# Changing a nanobody against L-threonylcarbamoyladenylate synthase

The target is L-threonylcarbamoyladenylate synthase from Cyanobacteriota, an enzyme that makes a precursor for tRNA modification.

Target sequence: MTQVSIAALVAAARSGRLVSFPTDTVPALAACPTATHAIYAAKHRPADKPLILMAATPGELWPFVQGSTEEQRCWQQMAARSWPGAVTLVLPASDRIPPGLGSQARTIGLRVPQWTLTQIILQQTGPLATTSVNESNHPPLLSVAEIQDQFPDVLLSQDWPLPTVPEGQPPIPSTVMQWTGGSEWSVLRQGAARVEIL

Starting nanobody: QVQLQESGGGLVQAGGSLRLSCKASGINSNISVTTWYRQAPGKERELVALILKHGGGLTVDSVKGRFTISRDNVQNTVYLEMNNLKPEDTAVYYCNAFSLLRYQDYWGQGTQVTVSS

The predicted pose of the binder on its target:
Amino acid sequence: MTQVSIAALVAAARSGRLVSFPTDTVPALAACPTATHAIYAAKHRPADKPLILMAATPGELWPFVQGSTEEQRCWQQMAARSWPGAVTLVLPASDRIPPGLGSQARTIGLRVPQWTLTQIILQQTGPLATTSVNESNHPPLLSVAEIQDQFPDVLLSQDWPLPTVPEGQPPIPSTVMQWTGGSEWSVLRQGAARVEIL
Amino acid sequence: QVQLQESGGGLVQAGGSLRLSCKASGINSNISVTTWYRQAPGKERELVALILKHGGGLTVDSVKGRFTISRDNVQNTVYLEMNNLKPEDTAVYYCNAFSLLRYQDYWGQGTQVTVSS
Repeated sequence: MTQVSIAALVAAARSGRLVSFPTDTVPALAACPTATHAIYAAKHRPADKPLILMAATPGELWPFVQGSTEEQRCWQQMAARSWPGAVTLVLPASDRIPPGLGSQARTIGLRVPQWTLTQIILQQTGPLATTSVNESNHPPLLSVAEIQDQFPDVLLSQDWPLPTVPEGQPPIPSTVMQWTGGSEWSVLRQGAARVEIL
Repeated sequence: QVQLQESGGGLVQAGGSLRLSCKASGINSNISVTTWYRQAPGKERELVALILKHGGGLTVDSVKGRFTISRDNVQNTVYLEMNNLKPEDTAVYYCNAFSLLRYQDYWGQGTQVTVSS
């Protein structure tokens, strides 16, 4: 059975294995930030589509961004309004970005999800590189059965809740906000969360 | 305050080995990521390796297979094991640490590595 205890899941993630867990949006497919190649191989993901770094706290994400003191204040204010929650912030990346996490435009996507099980996992693993659970260009898988069928080598967390999205409706992903400089944000994708820009 | 002390540099012949150490000291230095950089004369500082608090280490392609980064949690020390050294590895090596208590970077003063041909 590919569903495992939190302790086993944490150990697997730390060793570089692929794991999956629920979030407040869609389930995550995750790996240690230094083992991102496994995600790209499993999803047949194009190398130019970066992954999102998830952590239990915003503080764990800041070493991976680069900006002035004033920019960092703006980012921290947006994070305080948005996290934990269904918001991905796209910020200028620092030079300490493992492969797969940064864009060609030197940005990184960051998120602190709001899900108790996932918070407990991330507190123990530290930050994980994440994406949705699906082959590229296909809808995200939402159930343990679907994930086990298509990704048999991925370890899944126990206590997976039933989907809250009615059958036949598309899953609602995170809202994606990009920092554009000059104290401004751009909404790249409107998803589950409503975020006040002003 | 977190203070970083690098050690282990020196002069070595090509093909030789060195082990650099980065010891963090200070009150509760809860470090999330430790990074080794190097700067050769007249060149920009470049990342060489990093290690995460809870994860593994990573080295850049130019030193992959020759350098290994590791952590000793008891000694609160991060090591850079440098094998099969080449003259191109000659640089001042700097340790950087990001503290989760202060949400800021700390830098060591650097240690010189010189690889003679």

The site combines helical residues, including Arg14, Gly59, Glu60, Pro63 and Phe64, with loop residues such as Pro33, Thr34, Asp95 and Arg96. Numbering runs sequentially along each chain, without an antibody scheme.

All structures and binding effects here are computed rather than measured. Each round changes the nanobody and compares it with the reference, the best design so far.

## Round 1: glycine 57 to proline

Problem: Which is predicted to bind more strongly, the glycine 57 to proline variant or the reference?

Solution: The reference, by far. Gly57 in CDR2 only grazes target Thr34, yet the variant has no reliable pose. Proline may forbid a backbone shape that glycine allows.

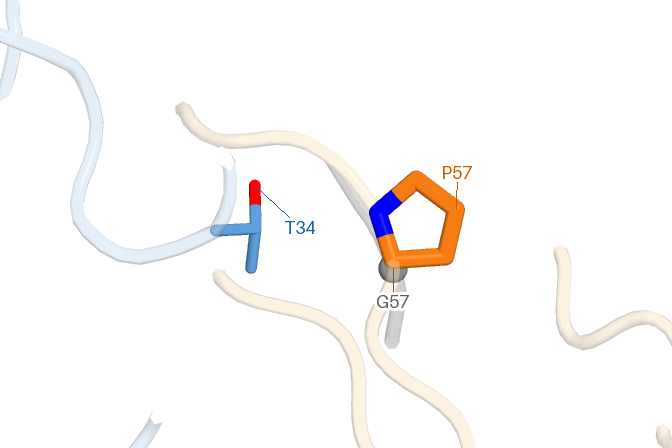
Glycine 57 to proline near Thr34, overlaid on the earlier pose, with the old side chain gray, the new orange and target residues blue. In every panel, a dashed line is a polar contact in that particular model; the text follows the consensus of the predictions, so the two can differ.

## Round 2: valine 33 to leucine, glycine 55 to phenylalanine

Problem: Do valine 33 to leucine and glycine 55 to phenylalanine raise, lower or preserve predicted binding?

Solution: They raise it, and the variant becomes the reference. In CDR1, Leu33 keeps valine's contact with target Pro63 and also reaches Arg96. In CDR2, Gly55 has no lasting contact, whereas Phe55 lies against target Arg14, Cys32, Pro33, Thr125 and Leu128. Nearby contacts shift too. Burying more nonpolar surface probably helps, though neither change can be credited alone.

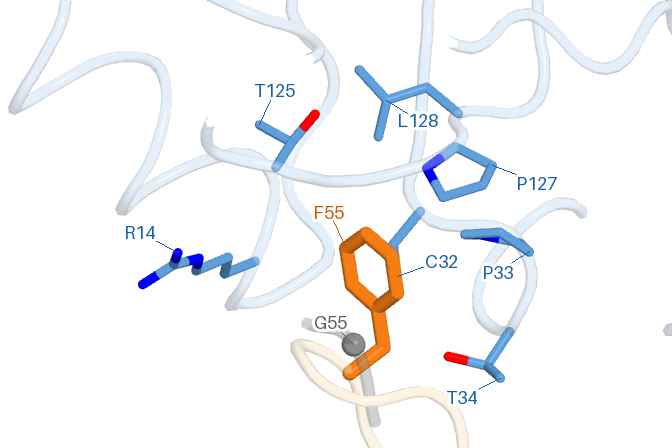
Glycine 55 to phenylalanine among target Arg14, Cys32, Pro33, Thr125 and Leu128.

## Round 3: leucine 50 to asparagine, glycine 56 to leucine

Problem: Do leucine 50 to asparagine and glycine 56 to leucine favour or disfavour predicted binding?

Solution: They strongly disfavour it. Asn50 trades packing against target Arg96 for a hydrogen bond to its backbone, while Leu56, like glycine, only brushes target Thr34. The binder's Thr35, Leu52 and His54 each lose a contact. Lost packing or reduced CDR2 flexibility could be responsible.

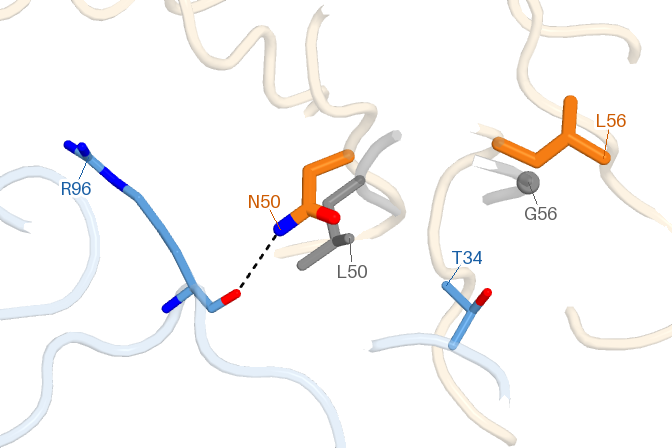
Leucine 50 to asparagine and glycine 56 to leucine beside target Thr34 and Arg96.

## Round 4: leucine 33 to glycine

Problem: Is leucine 33 to glycine deleterious to predicted binding?

Solution: Yes, severely. Leucine rests on target Pro63 and Arg96, and with glycine no dependable pose emerges. Removing the side chain probably leaves a cavity.

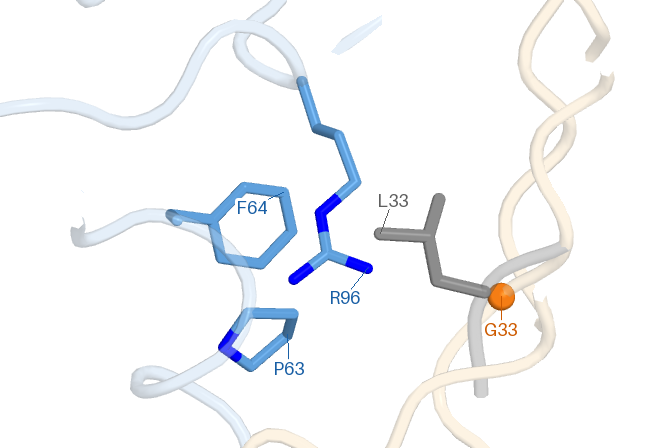
Leucine 33 to glycine, overlaid on the earlier pose, by target Pro63, Phe64 and Arg96.

## Round 5: leucine 33 to asparagine

Problem: What is the net predicted effect of leucine 33 to asparagine?

Solution: A large loss in binding, with no convincing pose. Asparagine is near leucine in size but polar, suggesting that the surface at target Pro63 needs a hydrophobic partner.

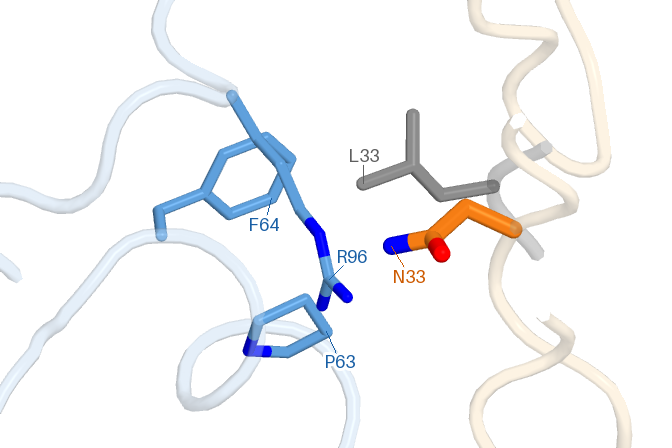
Leucine 33 to asparagine near target Pro63, Phe64 and Arg96.

## Round 6: leucine 52 to valine

Problem: Would leucine 52 to valine be a step backward?

Solution: Yes, predicted binding worsens greatly. Leu52 in CDR2 sits against target Pro33 and Phe64, while the variant cannot be placed reliably. Valine is also nonpolar but may be too short to reach them.

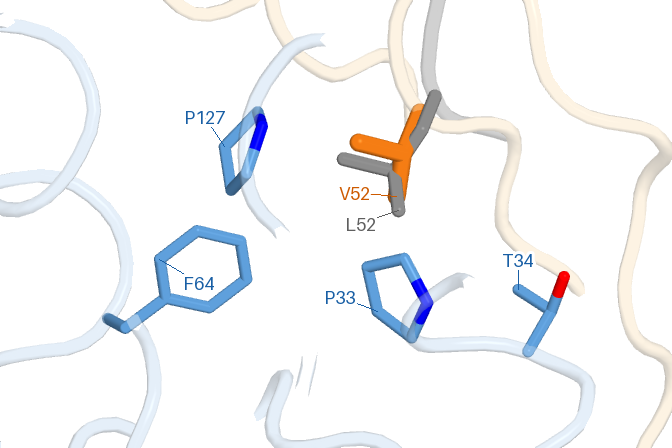
Leucine 52 to valine near target Pro33 and Phe64.

## Round 7: asparagine 96 to aspartate, leucine 100 to phenylalanine

Problem: With asparagine 96 to aspartate and leucine 100 to phenylalanine, does the variant or the reference bind more strongly in prediction?

Solution: The reference, by a wide margin. Its CDR3 uses Asn96 to hydrogen-bond to target Arg96 and Leu100 to touch target Glu60. The variant's pose is uncertain, although aspartate might seem a natural partner for arginine. Either change could be responsible.

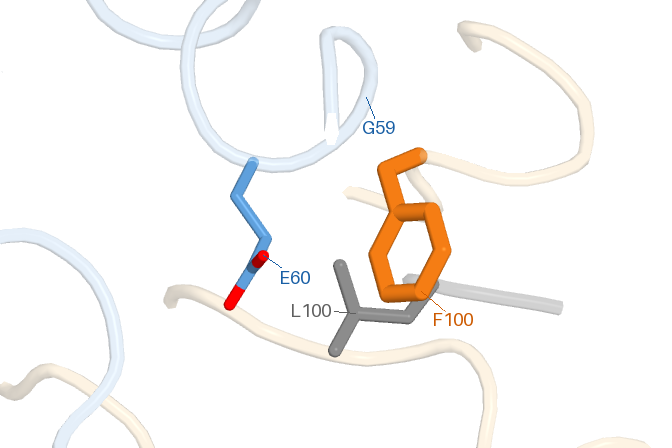
Leucine 100 to phenylalanine near target Gly59 and Glu60.

## Round 8: tyrosine 103 to leucine

Problem: Does tyrosine 103 to leucine raise, lower or preserve predicted binding?

Solution: It raises it, and Leu103 is carried forward. Both side chains meet target Gly59 from CDR3, so the contacts do not explain the gain.

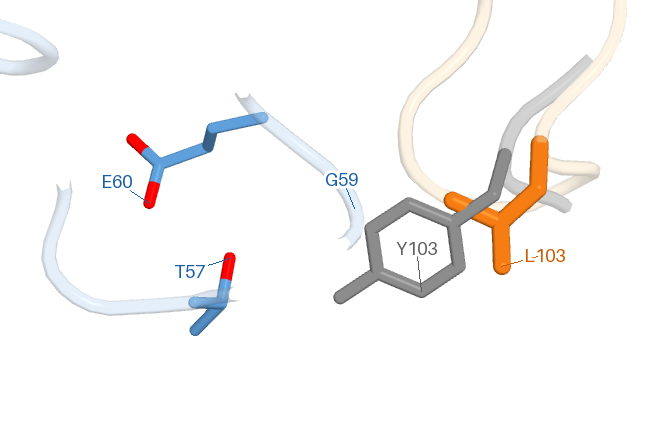
Tyrosine 103 to leucine near target Thr57, Gly59 and Glu60.

## Round 9: phenylalanine 98 to tyrosine

Problem: Does phenylalanine 98 to tyrosine favour or disfavour predicted binding?

Solution: It strongly favours it, giving a new reference. This CDR3 ring stays against target Pro63 and gains a hydrogen bond to the backbone of target Gly59. The added hydroxyl probably anchors a ring that already fits.

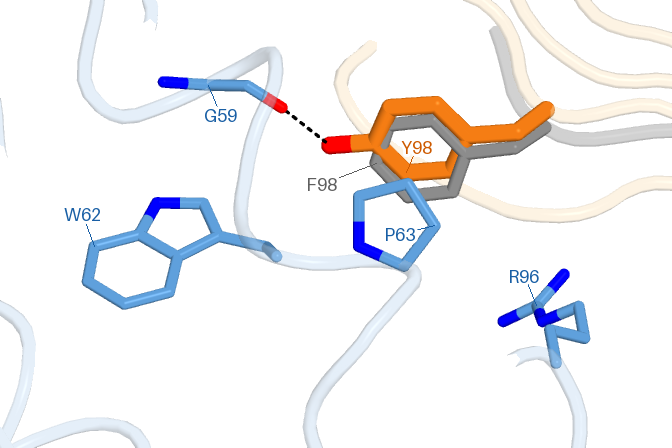
Phenylalanine 98 to tyrosine beside target Gly59, Trp62 and Pro63.

## Round 10: leucine 50 to isoleucine, aspartate 105 to glutamate

Problem: Are leucine 50 to isoleucine and aspartate 105 to glutamate deleterious to predicted binding?

Solution: Yes, markedly. Position 50 still touches target Arg96, and position 105 in CDR3 keeps its salt bridge to it. Binder Leu33 loses a contact with target Phe64 that it has by now acquired. This hardly explains so large a drop, though altered branching or length may strain the fit.

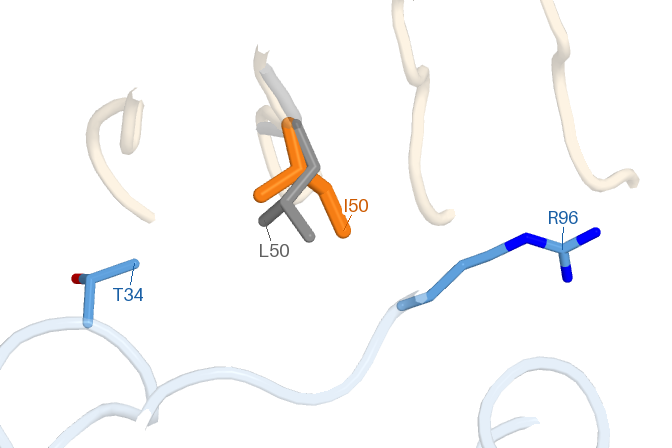
Leucine 50 to isoleucine near target Thr34 and Arg96.

## Round 11: aspartate 105 to tyrosine

Problem: What is the net predicted effect of aspartate 105 to tyrosine?

Solution: A net loss in binding. Tyrosine replaces the salt bridge to target Arg96 with packing against Arg96 and Pro63. Binder Tyr37 gains a hydrogen bond to that arginine, and Leu52 takes over from Leu33 against target Phe64. These gains apparently cannot replace the charge pair.

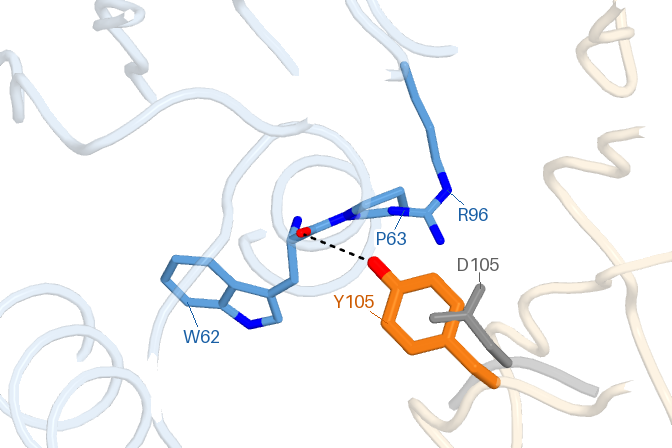
Aspartate 105 to tyrosine near target Trp62, Pro63 and Arg96.

## Round 12: leucine 50 to valine, asparagine 96 to phenylalanine

Problem: Would leucine 50 to valine with asparagine 96 to phenylalanine be a step backward?

Solution: Yes, predicted binding worsens sharply. The shorter Val50 scarcely reaches target Arg96, and Phe96 touches it without asparagine's hydrogen bond. Binder Thr35 and framework Leu47 also lose hold of that arginine, and Leu47 leaves target Asp95. Together the changes seem to loosen this patch.

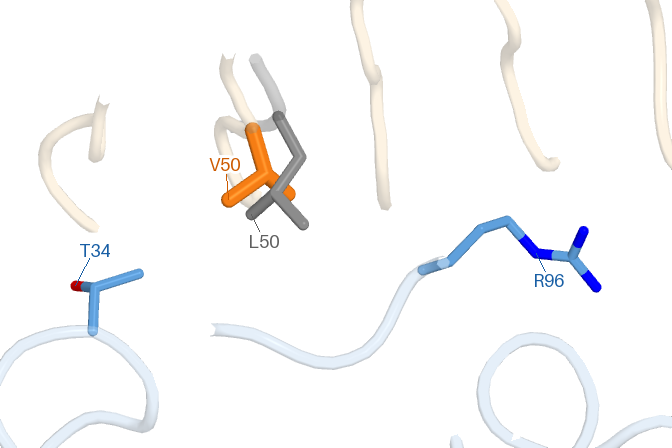
Leucine 50 to valine near target Thr34 and Arg96.

## Round 13: tyrosine 98 to arginine

Problem: Which is predicted to bind more strongly, the tyrosine 98 to arginine variant or the reference?

Solution: The reference, by far, and the variant has no credible pose. Tyrosine engages target Gly59 and Pro63. Arginine can donate hydrogen bonds too, but lacks the ring and may bring positive charge too near target Arg96.

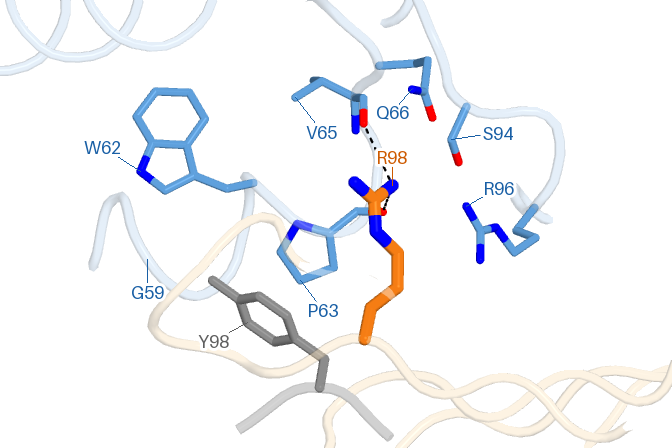
Tyrosine 98 to arginine near target Gly59, Pro63 and Arg96.

## Round 14: leucine 33 to isoleucine, leucine 100 to histidine

Problem: Do leucine 33 to isoleucine and leucine 100 to histidine raise, lower or preserve predicted binding?

Solution: They lower it. Position 33 still meets target Pro63, Phe64 and Arg96, and position 100 still meets Glu60. Only binder Thr35's contact with target Arg96 disappears, leaving the cause unclear.

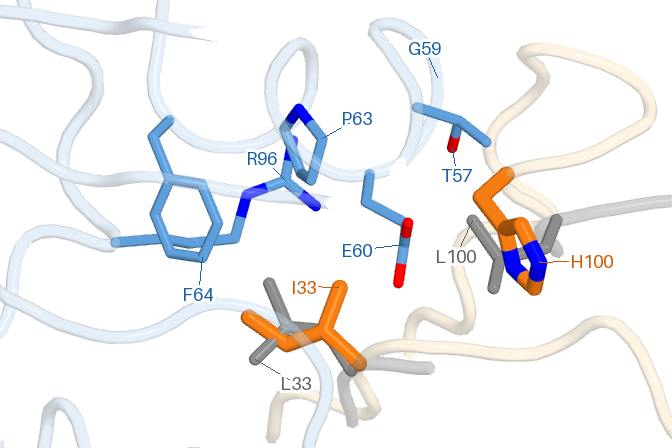
Leucine 33 to isoleucine and leucine 100 to histidine near target Glu60, Pro63, Phe64 and Arg96.

## Round 15: leucine 33 to glycine, tyrosine 98 to leucine

Problem: Do leucine 33 to glycine and tyrosine 98 to leucine favour or disfavour predicted binding?

Solution: They strongly disfavour it, leaving no trustworthy pose. Both original side chains cover target Pro63, and leucine cannot supply tyrosine's hydrogen bond to Gly59. Gly33 is already damaging alone, so the share due to Leu98 is unknown.

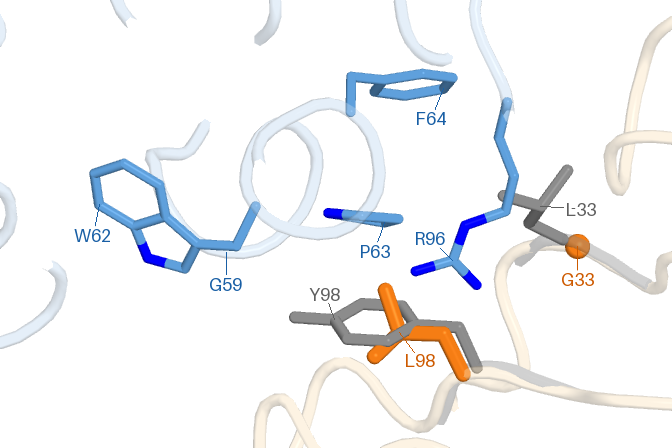
Leucine 33 to glycine and tyrosine 98 to leucine, overlaid on the earlier pose, near target Gly59, Pro63 and Arg96.

## The final design

The best design comes from round 9 and carries the new residues Leu33, Phe55, Tyr98 and Leu103. It is predicted to bind far better than the start, with a confidently modelled interface.

Final sequence: QVQLQESGGGLVQAGGSLRLSCKASGINSNISLTTWYRQAPGKERELVALILKHFGGLTVDSVKGRFTISRDNVQNTVYLEMNNLKPEDTAVYYCNAYSLLRLQDYWGQGTQVTVSS

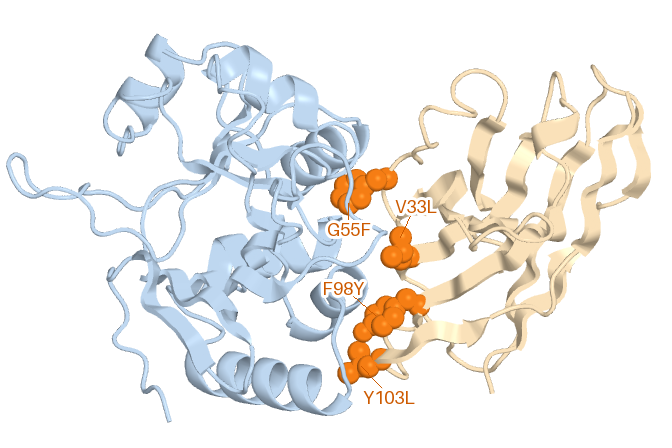
The final complex, with the target pale blue, the binder pale orange and the changed side chains as orange spheres.

## What this target wants

The predictions favour nonpolar cover for the target's prolines: binder Leu33 on Pro63, with Leu52 and Phe55 on Pro33. Position 98 does best with tyrosine, which combines a ring on target Pro63 with a hydrogen bond to Gly59. Leucine is preferred to tyrosine at 103.

Around target Arg96, they favour keeping the binder's Leu50 for packing, Asn96 for hydrogen bonding and Asp105 for charge, with framework Tyr37 and Leu47 holding neighbouring Asp95. Much of this evidence comes from paired changes.

They argue against glycine or asparagine at binder position 33, valine at 52, proline at 57, arginine at 98 and tyrosine at 105. Even conservative changes that keep the same partners can cost predicted binding.